The starting design was a helical minibinder of 81 residues, modelled with its first two helices lying against a mostly helical face of its target, a RelE/ParE family toxin from a type II toxin-antitoxin system of Ectothiorhodospiraceae. All structures and outcomes here were computed predictions, untested by experiment.

Target: MRYTPWKVRVVPLAEKEIRALPPDLQARYLRLVDVIQDHGPGVLGMPHARQVEGKIWELRLKGRDGIARALYVCAASREVVVLHAFVKKSQKTPRRAIDTARKRWEEYL

Starting design: DKAIQNRLKSAILAIMKAYRELREKAINRGVTDPVVLGLLATIPVLLDKAIDYFGKRDFKNTEKVIKTLRALIKELRRRLA

The two are predicted to dock like this:
């Protein structure tokens, strides 16, 4: 049985946003990326990942320094594209963040 | 500072990628060499340590573990060449 790894791509603006997160939240991100690359995003369940609208999903980054979200799309060919990352101030993902991710996905294509 | 953090994050990601490729190679070849199996078991433990130090802002120890990881990746690659 052959294992086929997933790729995680990060659009340039999202990479900048991830670099701005506190190191503890970046460490959480690195651990989830490792899991995605080995097993695909589907092995992540609540509370680590959930669908927020259409093709857009979110990773929950929870650590000592607070909570952040990373919005992504599962593209064809076993690829996750990370589109937007931000520090979360409330339970609900803002419409503004979803719109940002959607626009970046359209530009990425 | 941010430049150091970015360099260390990038190094961890590169090591994760290299390890995954070499692990797949070893599995596909059915390798039983105890040294290779030991490296495959040790590298993830040290990767976890590097990520933990990084999250705690202990960048000196992050870099020290990364240097060790690079040496282990080099040896693993050599044995699987």
């Amino acid at each position: 049985m052959r294992y086929t790894p997933w790729k995680v791509r990060v659009v340039p603006l999202a990479e900048k946003e991830i670099r701005a997160l506190p190191p503890d939240l970046q460490a959480r991100y690195l651990r989830l990326v490792d899991v995605i690359q080995d097993h695909g995003p589907g092995v992540l369940g609540m509370p680590h990942a959930r669908q927020v609208e259409g093709k857009i999903w979110e990773l929950r980054l929870k650590g000592r320094d607070g909570i952040a979200r990373a919005l992504y799309v599962c593209a064809a060919s076993r690829e996750v594209v990370v589109l937007h990352a931000f520090v979360k101030k409330s339970q609900k993902t803002p419409r503004r963040a979803i719109d940002t991710a959607r626009k970046r996905w359209e530009e990425y294509l | 500072d941010k430049a150091i953090q970015n360099r260390l994050k990038s190094a961890i990601l590169a090591i994760m990628k290299a390890y995954r490729e070499l692990r797949e190679k070893a599995i596909n070849r059915g390798v039983t060499d105890p040294v290779v199996l030991g490296l495959l078991a040790t590298i993830p433990v040290l990767l976890d340590k590097a990520i933990d130090y990084f999250g705690k802002r202990d960048f000196k120890n992050t870099e020290k573990v990364i240097k060790t990881l690079r040496a282990l990746i080099k040896e693993l690659r050599r044995r699987l060449a």

On binder helix 1, Ile12 and Leu13 covered target Leu30, while Lys9, Arg20 and Arg23 paired with target Glu15, Asp34 and Asp38. On helix 2, Asp48 and Ile51 met target Arg31, and Phe54 rested on target Pro23. Each step modified the best design so far, called the reference.

Step 1 made L13M/M16Y/G55D. Leu13 had touched target Leu30, Met16 had leaned on target Asp34, and Gly55 had skirted target Pro23 and Asp24. The variant was predicted to be a far weaker binder than the reference. No reliable pose emerged to show which substitution was responsible.

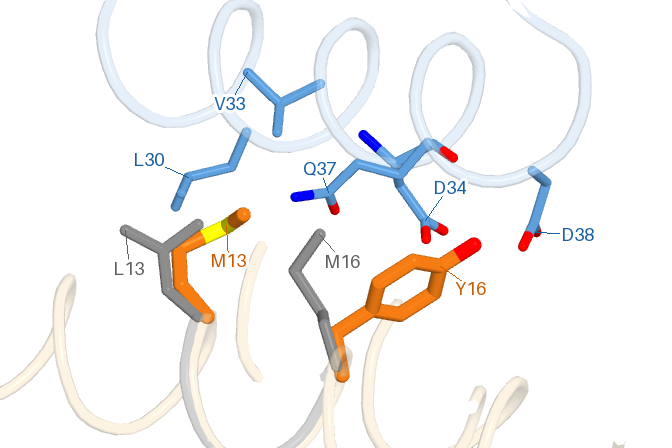
M16Y and L13M overlaid on the reference pose near target Leu30 and Asp34, with old side chains gray, new ones orange and target residues blue. The close-ups each come from a single predicted structure, whose polar contacts are dashed; a bond that most other predictions lack is treated as absent in the text.

Step 2, R23H/F54V, replaced the arginine paired with target Asp38 and the ring on target Pro23 and Gln26. The change seemed to hurt predicted binding badly. Its placement was uncertain, but either shorter side chain might have fallen short of its partners.

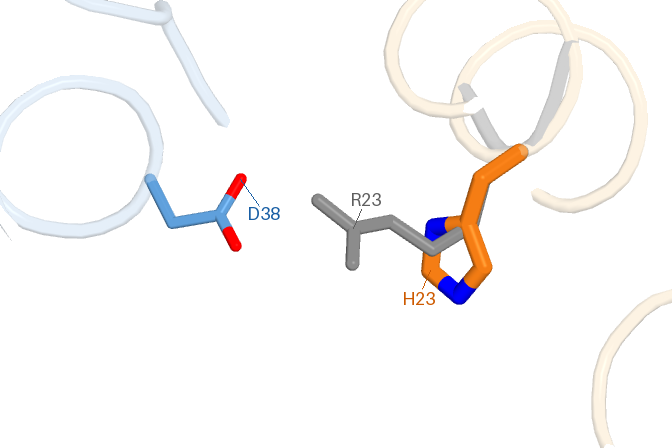
R23H overlaid on the reference pose near target Asp38.

Step 3, I12V/F59Y, altered residues resting on target Leu30 and Pro23, respectively. Predicted binding was essentially unaffected, and the reference stayed. Both new side chains only grazed those partners, suggesting that neither contact needed to be tight.

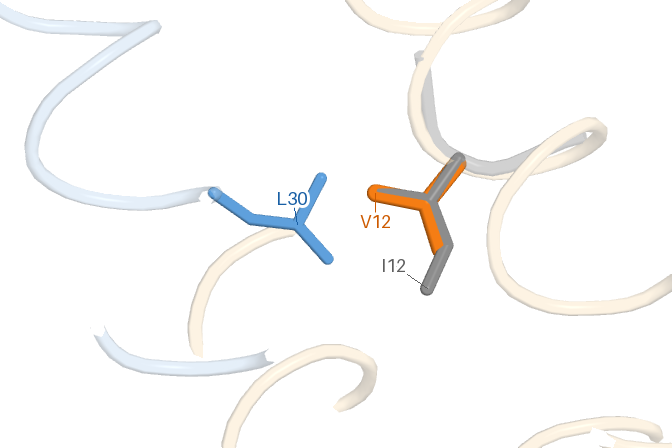
I12V beside target Leu30.

Step 4 made M16N/I51W/F54I, at positions touching target Asp34, Ala27 with Arg31, and Pro23 with Gln26, respectively. The computed consequence was much worse binding. There was no dependable pose, though bulky tryptophan or branched isoleucine could have spoiled the fit against the target helix.

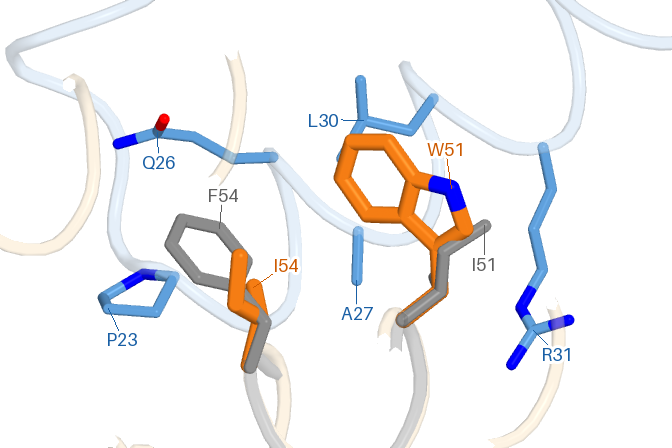
I51W and F54I overlaid on the reference pose near target Pro23, Ala27 and Arg31.

Step 5 made K2Y/R20N. Lys2 had brushed target Arg19 and Ala20, while Arg20 had formed a salt bridge with target Asp34 and a hydrogen bond with target Gln37. This variant was modelled as a far weaker binder. It found no clear position, plausibly because short, neutral asparagine could not replace that bridge.

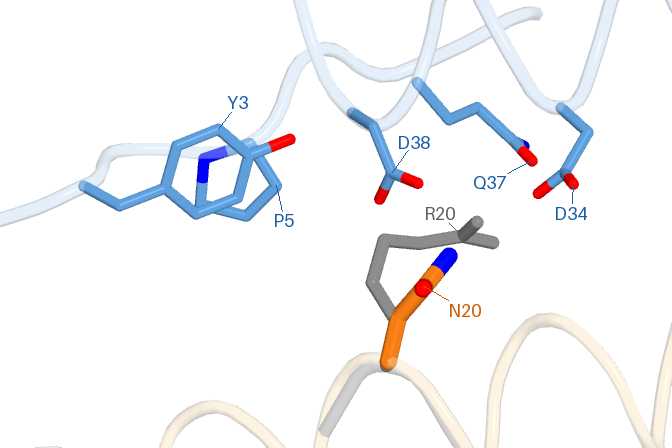
R20N overlaid on the reference pose near target Asp34 and Gln37.

Step 6, R23K/I51Y/F54H, changed the partner of target Asp38 and two hydrophobic residues lying along the target from Pro23 to Arg31. The change appeared to do severe harm to predicted binding. Contacts could not be assigned, but keeping a positive charge at position 23 was evidently insufficient in this combination.

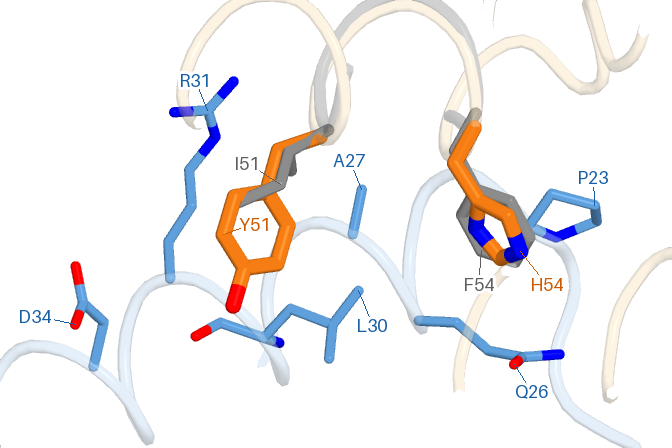
I51Y and F54H overlaid on the reference pose near target Pro23, Ala27 and Arg31.

Step 7, N6M/R20Y, replaced the asparagine against target Arg19 and the arginine holding target Asp34 and Gln37. Predicted binding suffered heavily. The pose was unresolved, and losing the charge at position 20 was again a possible cause.

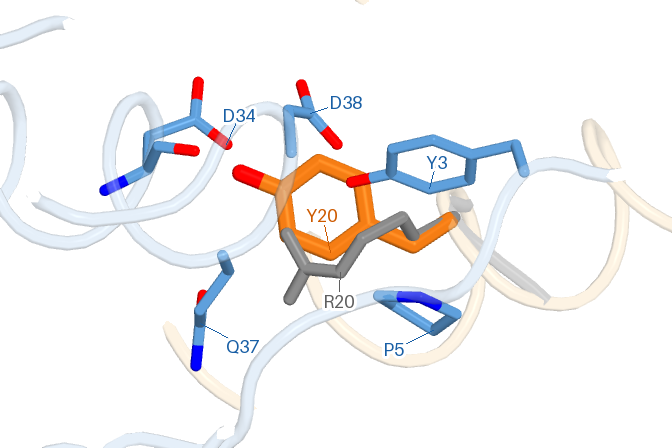
R20Y overlaid on the reference pose near target Asp34 and Gln37.

Step 8 made E24M/D52R/F54D. Glu24 and Asp52 had grazed target Tyr3 and Arg31, respectively, and Phe54 had covered target Pro23 and Gln26. Modelled binding worsened greatly. No trustworthy complex formed, perhaps because aspartate, which is costly to strip of water, made a poor cover for proline.

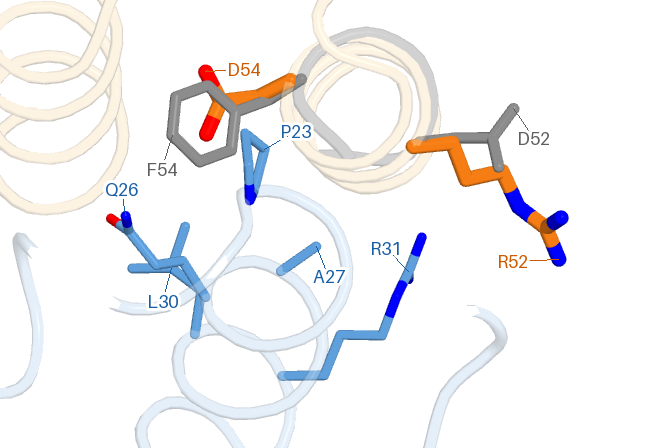
F54D and D52R overlaid on the reference pose near target Pro23, Gln26 and Arg31.

Step 9, N6Q/R23N/R57K, changed residues contacting target Arg19, Asp38 and Pro23, respectively. The variant was expected to bind far more weakly than the reference. R23N was the least conservative substitution, but without a settled pose its share remained unknown.

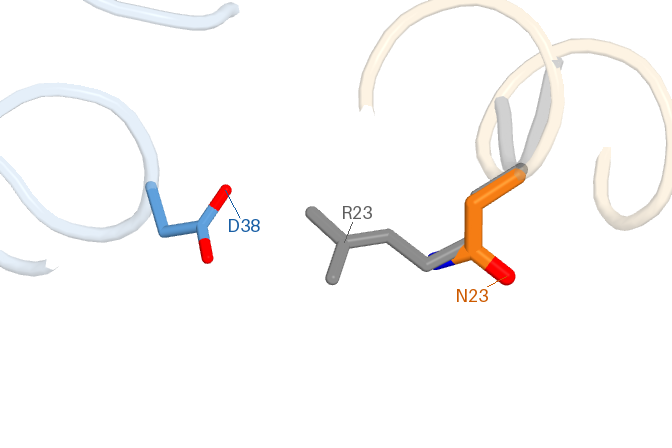
R23N overlaid on the reference pose near target Asp38.

Step 10 made K2L/D52Q, where Lys2 had skimmed target Arg19 and Ala20, and Asp52 target Arg31. The change seemed to do little to predicted binding and was not kept. Leu2 made no lasting contact and Gln52 still skimmed target Arg31, so both positions looked peripheral. Elsewhere, binder Arg20 reached target Pro5.

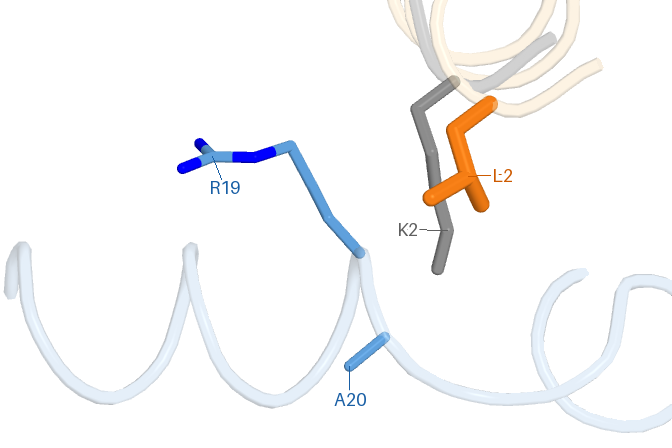
K2L near target Arg19 and Ala20.

Step 11, F54W/G55R, enlarged both the ring on target Pro23 and Gln26 and the glycine beside target Asp24 and Ala27. Computed binding suffered greatly. The binder could not be placed reliably, and crowding between the helices was one possible reason.

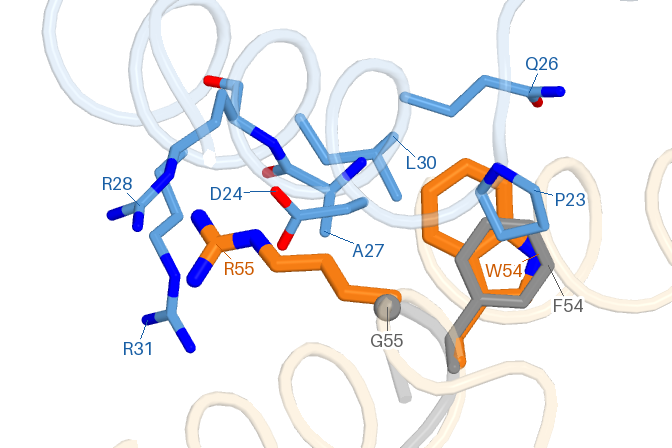
F54W and G55R overlaid on the reference pose near target Pro23, Asp24 and Ala27.

Step 12 made Q5E/R20K/K49E. Gln5 had touched target Pro23, Arg20 had held target Asp34 and Gln37, and Lys49 had lacked a regular partner. Predicted binding worsened sharply. The variant carried less positive charge overall, but no credible pose explained the loss.

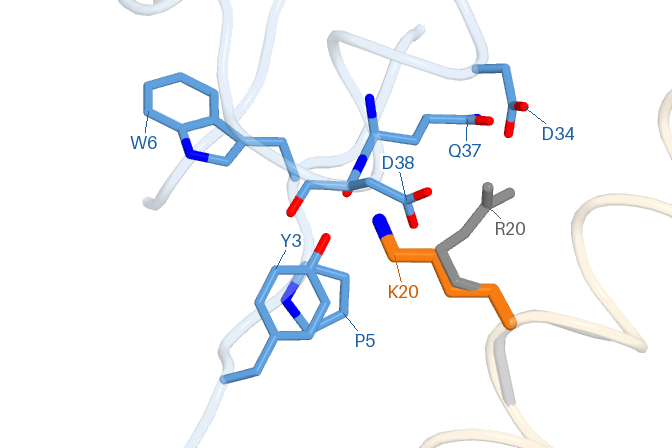
R20K overlaid on the reference pose near target Asp34, Gln37 and Asp38.

Step 13, R20K/E24K, changed that same arginine along with the glutamate grazing target Tyr3. The variant was predicted to be a stronger binder and became the reference. Lys20 bridged to target Asp34 and Asp38, hydrogen-bonded to the former's backbone, and lay against target Pro5 and Gln37. Lys24 settled on target Tyr3 and Pro5. Binder Arg23 and Ile27 also reached that tyrosine, and Met16 gained target Val33. Removing a negative charge near the acidic patch may have helped helix 1 settle. Since Lys20 was acceptable here, the loss in step 12 probably depended on its surrounding sequence.

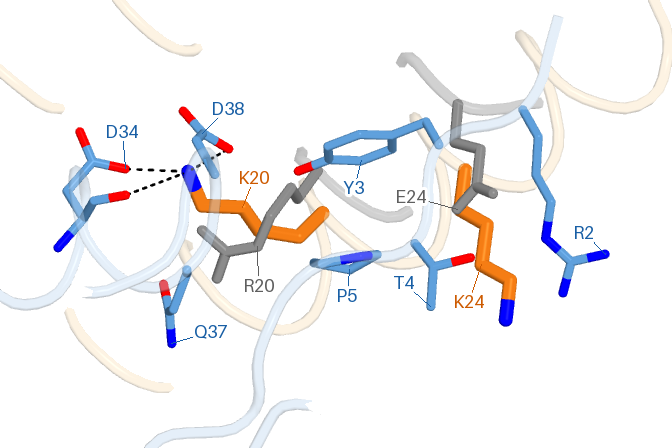
R20K and E24K near target Tyr3, Pro5, Asp34 and Asp38.

Step 14 made K24Y/F54I/G55P. Lys24 had rested on target Tyr3 and Pro5, Phe54 on target Pro23 and Gln26, and Gly55 had brushed target Asp24. The change seemed to hurt modelled binding severely. No pose was convincing. Proline, lacking a backbone NH, might have distorted helix 2, though its effect was not isolated.

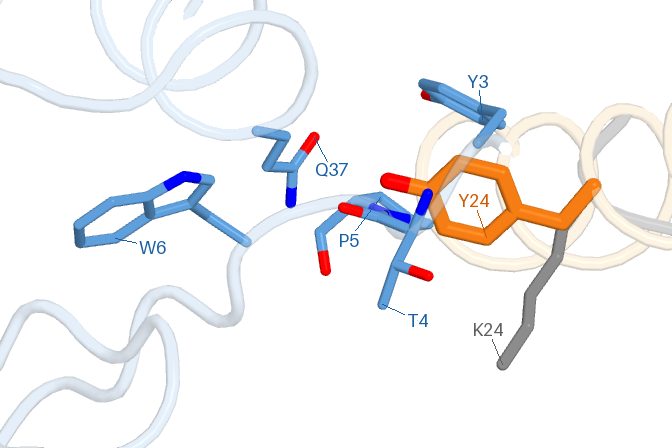
K24Y overlaid on the reference pose near target Tyr3 and Pro5.

Step 15 made Y19R/K24Q/N28Y. Tyr19 had lacked a stable target contact, Lys24 had covered target Tyr3 and Pro5, and Asn28 had hydrogen-bonded to the backbone of target Tyr3. Predicted binding improved, and all three substitutions entered the reference. Binder Arg19 paired with target Asp38, while Lys20 gave up that bridge and hydrogen-bonded to target Gln37. Gln24 kept the lysine's packing, and its amide apparently took over the backbone bond as Tyr28 lost contact. Binder Gly55 also formed a backbone-to-backbone hydrogen bond with target Asp24. A separate positive partner for each aspartate of the acidic patch may have contributed, though no substitution could be credited alone.

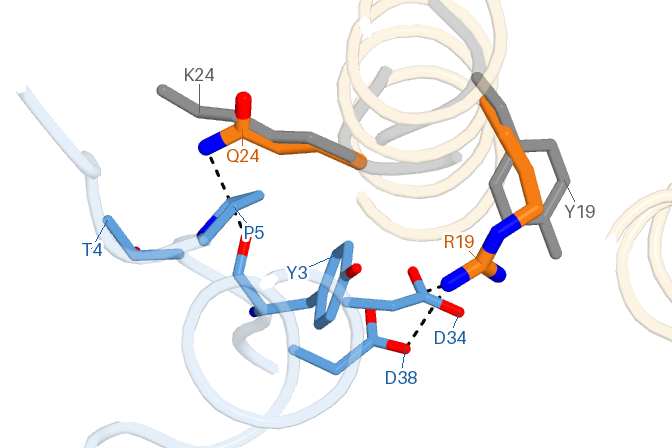
K24Q and Y19R near target Tyr3, Pro5 and Asp38.

Step 16 made F54Y/R57I. Both old residues had touched target Pro23, with Phe54 also on target Gln26 and Arg57 by now paired with target Asp65. Computed binding worsened, and the reference stayed. Tyr54 kept its packing and hydrogen-bonded to target Gln26, and binder Arg19 and Lys20 gained salt bridges. However, Ile57 retained only the proline contact, which binder Phe59 lost. The losses apparently outweighed the added polar contacts.

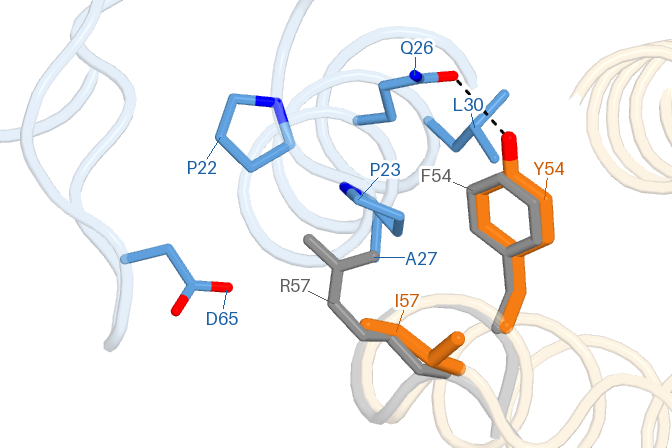
F54Y and R57I near target Pro23, Gln26 and Asp65.

Step 17, K20Y/R57F, put aromatic rings in place of the residues paired with target Asp34 and Asp65. The variant was predicted to be a far weaker binder. Tyr20 touched target Pro5 and Gln37 and bonded to the backbone of target Trp6, while Phe57 stayed on target Pro23. Both salt bridges vanished, as did the hydrogen bonds from binder Gln24 and Gly55. A new bridge from binder Arg19 to target Asp34 seemingly could not compensate.

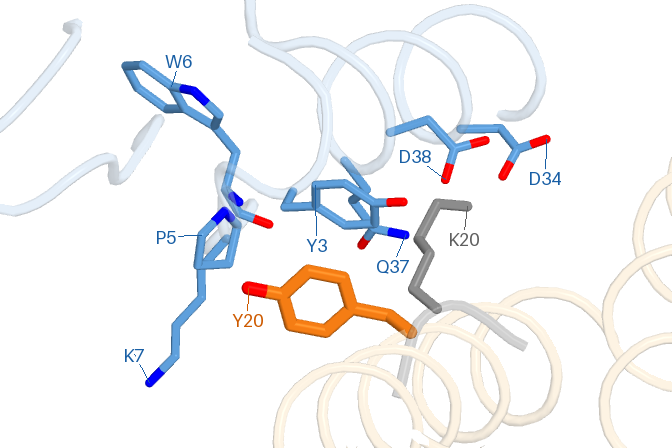
K20Y near target Pro5, Trp6, Asp34 and Gln37.

The best design came from step 15. It carried Y19R/R20K/E24Q/N28Y relative to the start and was predicted to bind far better, with a confidently modelled interface.

Final design: DKAIQNRLKSAILAIMKARKELRQKAIYRGVTDPVVLGLLATIPVLLDKAIDYFGKRDFKNTEKVIKTLRALIKELRRRLA

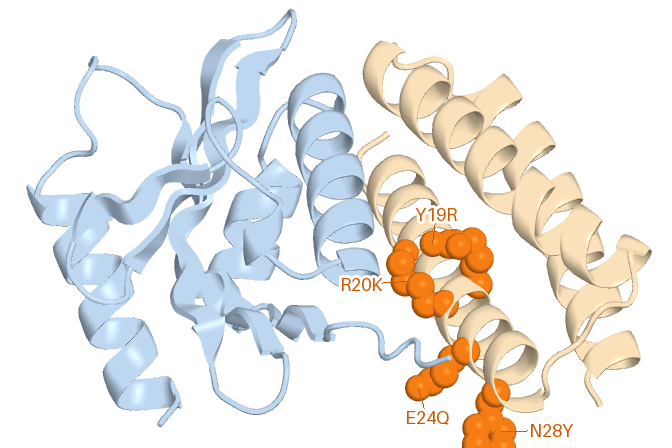
The final complex, with the target pale blue, the binder pale orange and the side chains of Y19R/R20K/E24Q/N28Y as orange spheres.

The predictions favored positive side chains at binder positions 19 and 20, facing target Asp38 and Asp34, and at 57, facing target Asp65. They also favored extending the interface onto target Tyr3 and Pro5 through lysine or glutamine at 24, supported by binder Arg23 and Ile27. The best design kept hydrophobic residues at 12, 13, 16, 51 and 54 along the target helix, salt bridges from Lys9 and Asp48, and glycine at 55, where the backbones met.

The predictions disfavored uncharged residues at binder positions 20 and 57, and every variant that replaced Met16, Arg23, Ile51, Phe54 or Gly55. Because those substitutions always came with others, the warnings applied more firmly to the combinations than to any single position.